The binder covers a patch of the Aspergillaceae molybdopterin biosynthesis protein MoaE made up of strand edges, the start of a helix and a long loop near the C-terminus. It is a 125-residue nanobody, numbered sequentially rather than by an antibody scheme. Every structure and effect here is computed, and none has been measured.

Target sequence: MRVVEPPAGVRTALSKISSPNAGANILFLGTTRNSFEDRPVSTLSYTAYPPLALKTLSKIAEDAVTKHGLLGVVIGHRLGDVPIGESSIVIAVSAGHRGAAWRAGEEVLEECKEKAEIWKREVFVDGEGEWRANRDRDAEGKLKVVQG

Starting nanobody: QVQLVESGGGSVQAGGSLRLSCAASGSTFIIIAMGWFRQAPGKEREGVAALMTFAGYTYYANSVKGRFTVSLDNAKNTVYLQMNSLKPEDTALYYCAAMVTPADFGINPKNYDYWGQGTQVTVSA

This is the structural model for those sequences.
């Protein structure tokens, strides 16, 4: 159902969500861009405490299966250095029909970014950034608050 | 609940050293980072040093780089702040803090969830 560290390849992720009952398969790849805030990036570095992150990702996957009636879900996140153009996260979902697959894929991604205990640091051409939570930020650059 | 107890504060002459300790207890939460903060009278609380418990990364305020070292003893759930080459401007109430809710790693006090009661450090000229 769920796969973490390192990200499974696209072929492996698609194989794991495969089902004869699946009319839809959705894949999302998060890739390293070549710049951040107009500074050239050479790579992104990711760190996590794997037992904690794996528990959170497993819960996200289980909840998504229950809520959307998914046939398969794979979440993979890479740790360490992820060079430009390489994928840090793979999310694959399968469902009977495309509506559920699309809704679940988007929701799983948003849940991962909101809840997973993974930090990233830009490695710029001219220096290193700071370890930042891997969550979305508002227009002022502040982390969006997670209400418990 | 996480309970944090600081110790090791005291008075020392400029140029001296002190080692602060912060023991964490009572926690069912995983502590992601430990931070040291300080507040001098009439000033805002400021970050001093922090340590990412599971990866060992550290962060220091510019004013203390090269003089202060943060470290962790996992076996004792205790974080330390070794303060060398102390200056009168280091005089403050020093707080230990713990991050259990994931946030940016560093010395921003808003990112820390649990706080100790503080230990006084006084550096005389």

At the outset, CDR1 and CDR2 lie against the target's T47 to L52 stretch, W119, E130 and W131, while CDR3 reaches from E117 to R137. All changes are in the nanobody. Each variant is compared with the baseline, the best design so far.

## Variant 1: F54L

What happens when leucine replaces this CDR2 phenylalanine?

Prediction: The effect is strongly negative, and no reliable pose emerges. F54 rests against target A48, Y49 and W119. Leucine is also hydrophobic, but may fit these aromatic neighbours less well than a flat ring.

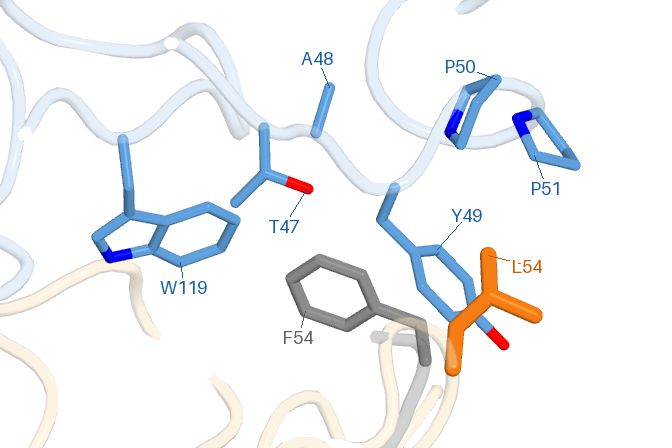
F54L near target A48, Y49 and W119, with the old side chain gray, the new one orange and target residues blue. Each close-up shows one of several predicted models, with close polar atoms joined by dashes; the discussion ignores those that don't recur across predictions.

## Variant 2: P102Q

How does glutamine compare with proline in CDR3?

Prediction: Affinity increases. Like proline, glutamine contacts target E117 and W119 and bonds to R135 through its backbone. It also reaches A133, and its amide hydrogen-bonds to R135 and the I118 backbone, which plausibly explains the gain. Binder M52 now touches target W119 too. P102Q joins the baseline.

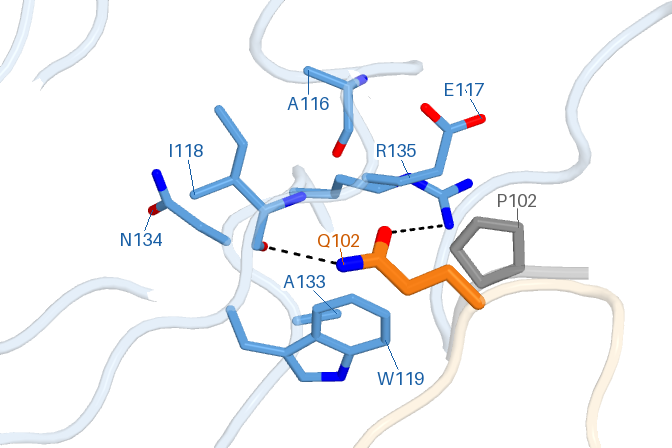
P102Q among target E117, I118, W119, A133 and R135.

## Variant 3: Y57V+D104E

What do a smaller CDR2 residue and a longer CDR3 acid do together?

Prediction: Affinity decreases sharply, with no dependable pose. Y57 lies on target T47 and W131. D104 contacts target R132, hydrogen-bonds to the A133 backbone and forms a salt bridge with R137. Losing the ring or lengthening the acid could each be responsible.

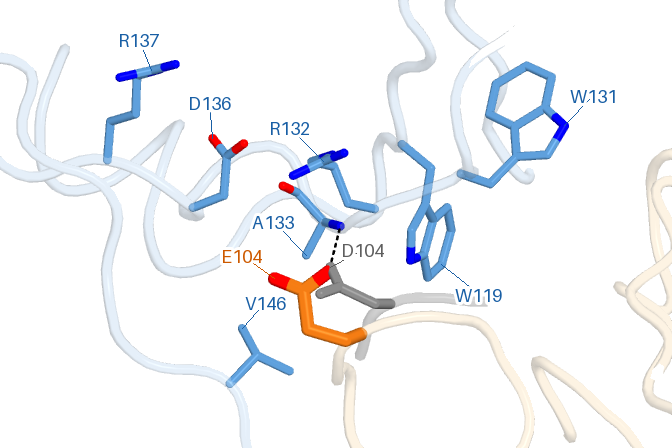
D104E near target R132, A133 and R137.

## Variant 4: I32M

Does methionine suit this CDR1 position?

Prediction: The effect is positive. Isoleucine touches only target W119, whereas methionine also reaches L52. Its longer, unbranched side chain seems able to span these hydrophobic residues. I32M is carried forward.

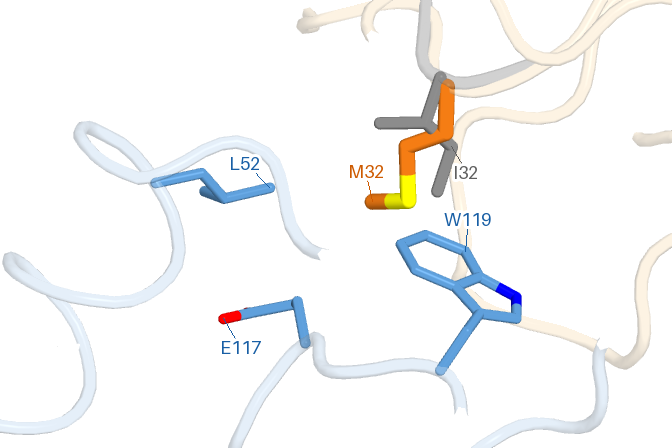
I32M with target L52, E117 and W119.

## Variant 5: I30N+F54E

What if hydrophobic residues in CDR1 and CDR2 turn polar?

Prediction: Affinity increases. N30 keeps isoleucine's contact with target L52 but lets go of Y49. E54 leaves target A48 and W119 and lies along Y49, P50 and P51. Meanwhile, binder F29 settles onto target P51 and L52 and makes a backbone hydrogen bond to Y49.

The benefit may come from this reseating of CDR1, though neither change can take the credit alone. Position 54 evidently can do without a ring in this setting. Both changes enter the baseline.

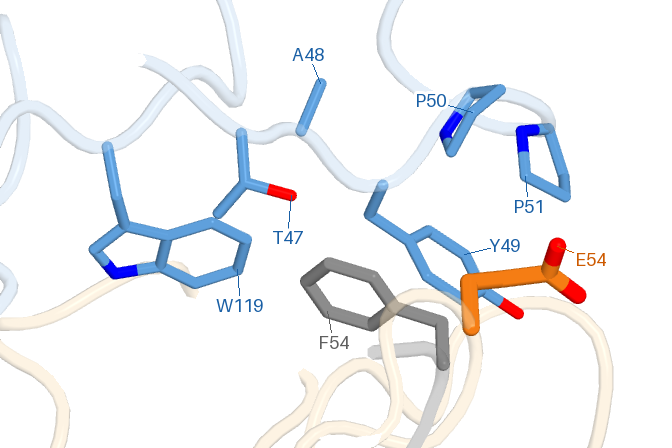
F54E beside target A48, Y49, P50, P51 and W119.

## Variant 6: N30Y+D104G

How does a ring at 30 combine with glycine at 104?

Prediction: The effect is large and negative, and the pose becomes uncertain. Glycine has no side chain to pair with target R137 and may loosen CDR3. Tyrosine adds bulk near target L52, so the cause is ambiguous.

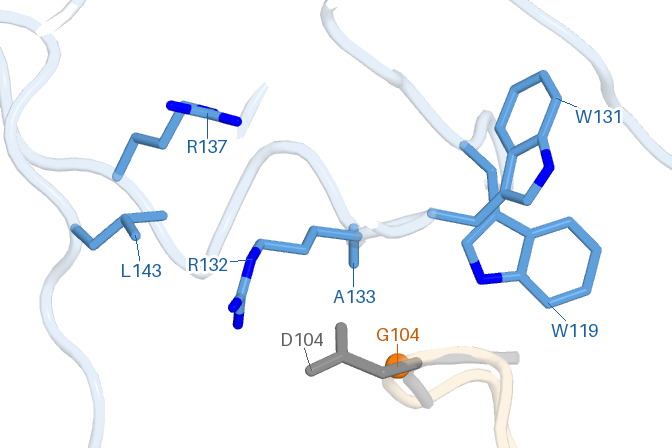
D104G near target R132, A133 and R137.

## Variant 7: E54Q+F105L

What follows from an amide at 54 and leucine at 105?

Prediction: Affinity decreases greatly. Q54 touches the same target residues as glutamate. L105 keeps the backbone hydrogen bond and packing with target W131 and adds W119.

Elsewhere, binder M52 trades target W131 for A48, Y59 loses target E130, and Q102 loses target E117. The smaller leucine may disturb packing around W131, but the missing charge at 54 could also matter.

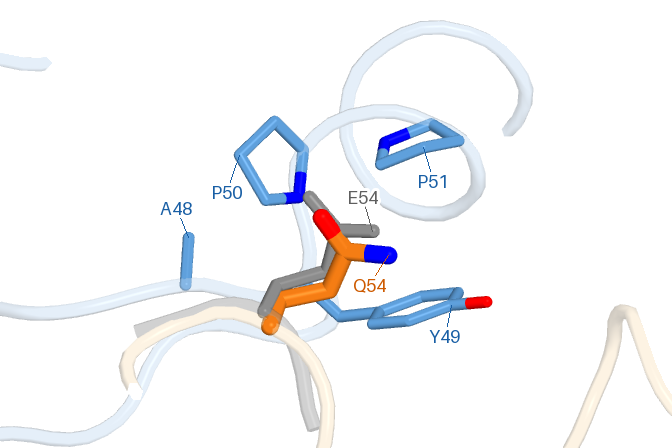
E54Q alongside target Y49, P50 and P51.

## Variant 8: D104A

What does alanine alone do at 104?

Prediction: The effect is strongly negative. Alanine still touches target R132, but the R137 salt bridge and the hydrogen bond to the A133 backbone disappear. Binder Y59 also parts from target E130. This isolated change suggests that the carboxylate anchors CDR3 to the target's arginine-rich loop.

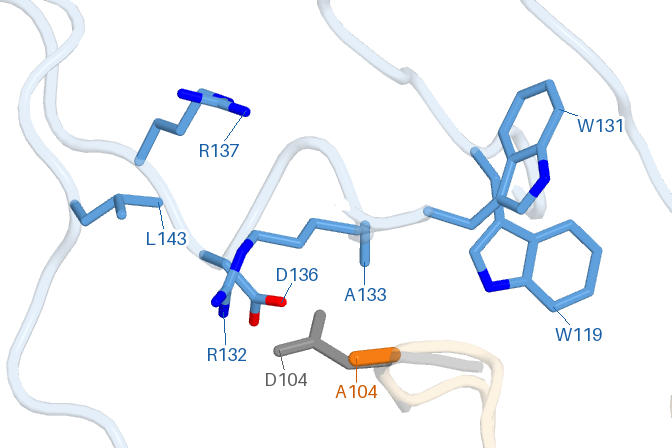
D104A with target R132, A133 and R137.

## Variant 9: N30Y+M99L

How does tyrosine at 30 fare alongside leucine in CDR3?

Prediction: Affinity decreases steeply. Y30 contacts target Y49, P51 and L52 and hydrogen-bonds to K55, but binder F29 loses its hold on Y49, P51 and L52. Tyrosine appears to displace its neighbour, so new contacts come at the expense of existing ones. L99 may contribute too, as it lacks even methionine's faint contact with target W119.

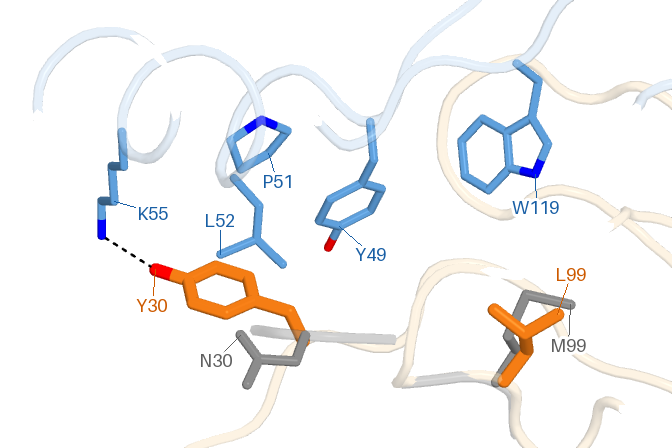
N30Y+M99L near target Y49, P51, L52, K55 and W119.

## Variant 10: Q102A

What happens when position 102 is trimmed to alanine?

Prediction: A large negative effect follows. The backbone bond to target R135 survives, but the side-chain bonds to I118 and R135 go, as does packing against E117, W119 and A133. Binder F105 gains target W119, while Y59 loses target E130. Glutamine outperforms both proline and alanine, probably through its reach and its amide.

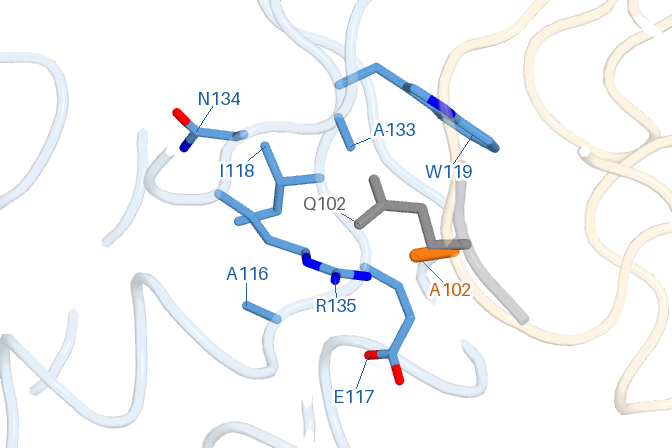
Q102A among target E117, I118, W119, A133 and R135.

## Variant 11: F105H

Can histidine stand in for phenylalanine in CDR3?

Prediction: Affinity decreases drastically, and the model finds no convincing pose. F105 presses against target W131 while their backbones hydrogen-bond. A smaller, more polar ring is probably a poor partner for that tryptophan.

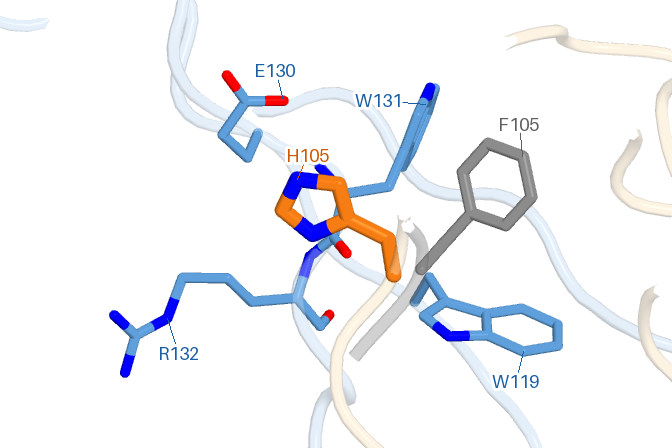
F105H, laid onto the baseline's pose, near target W119 and W131.

## Variant 12: T28E+I31S

What do an acid and a small polar residue do in CDR1?

Prediction: The effect is heavily negative. T28 only grazes target Y49, and E28 makes no lasting contact. S31 loses the backbone hydrogen bond that I31 makes to Y49.

Binder N30 now bonds to and packs against target Y49, and F105 gains target W119, but F29 comes away from Y49, P51 and L52. One or both changes seem to reshape CDR1.

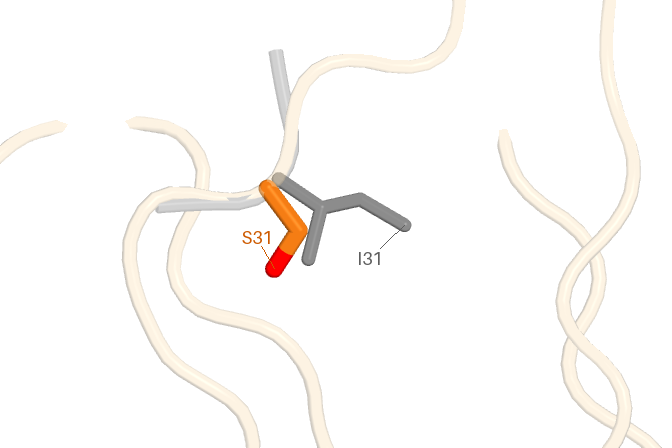
I31S, with no target residue close enough to be drawn.

## Variant 13: M99Y

Is there room for tyrosine at 99?

Prediction: Affinity decreases severely, without a trustworthy pose. M99 scarcely reaches target W119, so its target contacts do not explain this. A rigid ring might crowd the base of CDR3.

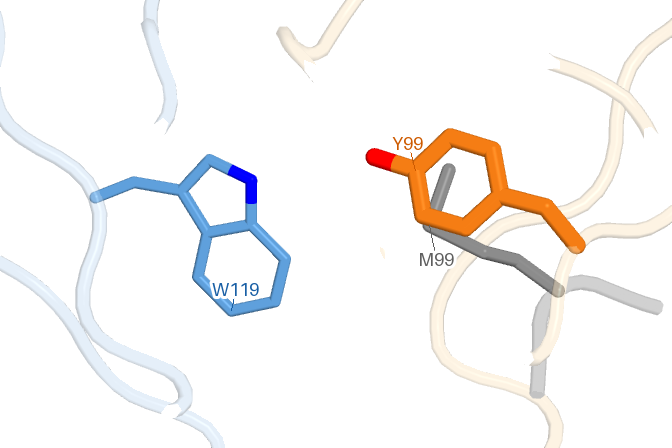
M99Y near target W119.

## Variant 14: F29I

Does position 29 need its ring?

Prediction: Affinity is essentially unchanged. Isoleucine keeps the backbone bond to target Y49 and the packing on P51, but gives up L52 and K55. Binder N30 also loses target L52. The Y49 and P51 contacts therefore look like the more important ones. The baseline retains F29.

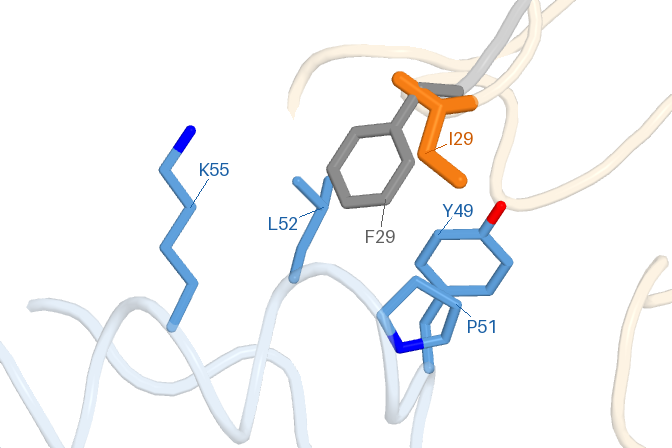
F29I beside target Y49, P51, L52 and K55.

## Variant 15: Y57N+Y59H

What if the CDR2 tyrosines become smaller polar residues?

Prediction: The effect is negative and large. N57 only brushes target T47 and W131, and H59 hardly meets E130. The shorter side chains seem to leave this surface poorly covered, though their shares of the loss are unknown. New contacts from binder A55 to target T47 and from F105 to target W119 do not compensate.

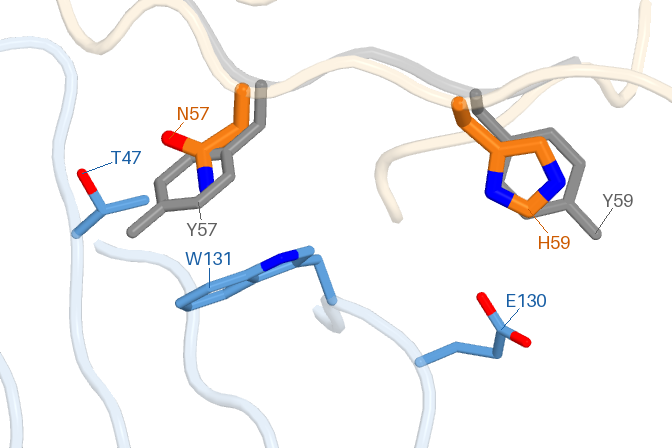
Y57N+Y59H facing target T47, E130 and W131.

## Variant 16: M32V+Y57R

How do valine at 32 and arginine at 57 work together?

Prediction: Affinity decreases by a wide margin. M32 by now spans target Y49, L52, E117 and W119, whereas valine reaches only W119. R57 keeps target W131 but loses T47 and puts a positive charge near R121. Lost packing and repulsion are both plausible causes.

Binder F29, N30 and E54 also lose target K55, L52 and P51 respectively, while F105 gains target W119.

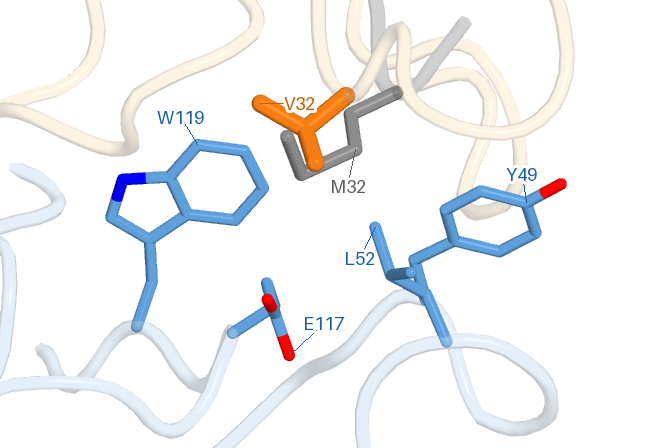
M32V with target Y49, L52, E117 and W119.

## Variant 17: N30L+D104Y

What comes of leucine at 30 with tyrosine at 104?

Prediction: The effect is sharply negative, and the binder cannot be placed reliably. Leucine could in principle suit target L52, but tyrosine is bulky and cannot form a salt bridge with target R137. Given D104A, position 104 is the likelier cause.

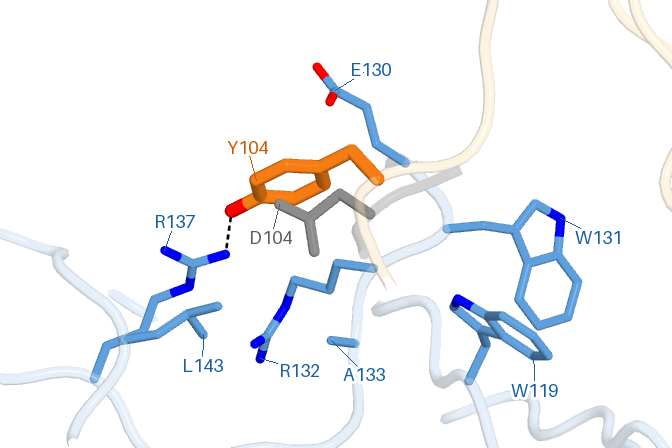
D104Y near target W131, R132, A133 and R137.

## Variant 18: I31L+D104F

And what of leucine at 31 with phenylalanine at 104?

Prediction: Affinity decreases greatly, with no credible pose. Phenylalanine offers neither a charge for target R137 nor a side-chain hydrogen bond for A133. Leucine might also disturb the backbone bond from position 31 to target Y49, but its effect cannot be separated.

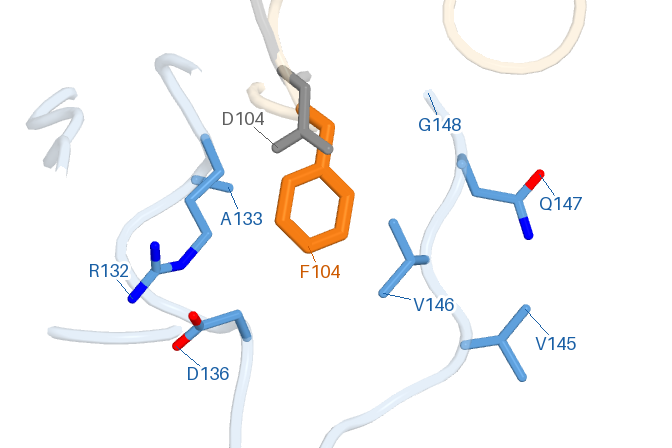
D104F near target R132, A133 and D136.

## What this target wants

The best design is I30N+I32M+F54E+P102Q. It has a confidently modelled interface and much higher predicted affinity than the starting nanobody.

Final sequence: QVQLVESGGGSVQAGGSLRLSCAASGSTFNIMAMGWFRQAPGKEREGVAALMTEAGYTYYANSVKGRFTVSLDNAKNTVYLQMNSLKPEDTALYYCAAMVTQADFGINPKNYDYWGQGTQVTVSA

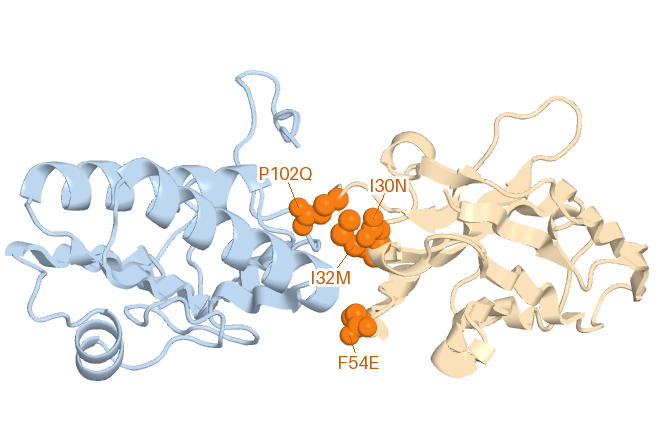
The final complex, with the target pale blue, the binder pale orange and the changed side chains as orange spheres.

In CDR3, the predictions favor glutamine at 102 to bond with target I118 and R135, aspartate at 104 to engage target A133 and R137, and phenylalanine at 105 against target W131. Between them, the A103 backbone bonds to target W119.

In CDR1, they favor a long, flexible methionine at 32 bridging target L52 and W119, with the backbones of 29 and 31 bonded to target Y49. Either phenylalanine or isoleucine serves at 29. N30 and CDR2's E54 are supported as a pair. The rest of CDR2 does best with M52, Y57 and Y59 covering target T47, W131 and E130, although the tyrosines are changed only in combinations.

The predictions argue against replacing D104, shortening Q102, or placing histidine at 105 or tyrosine at 99. More tentatively, they discourage a positive charge near target R121 and any CDR1 change that pulls position 29 away from target Y49 and P51.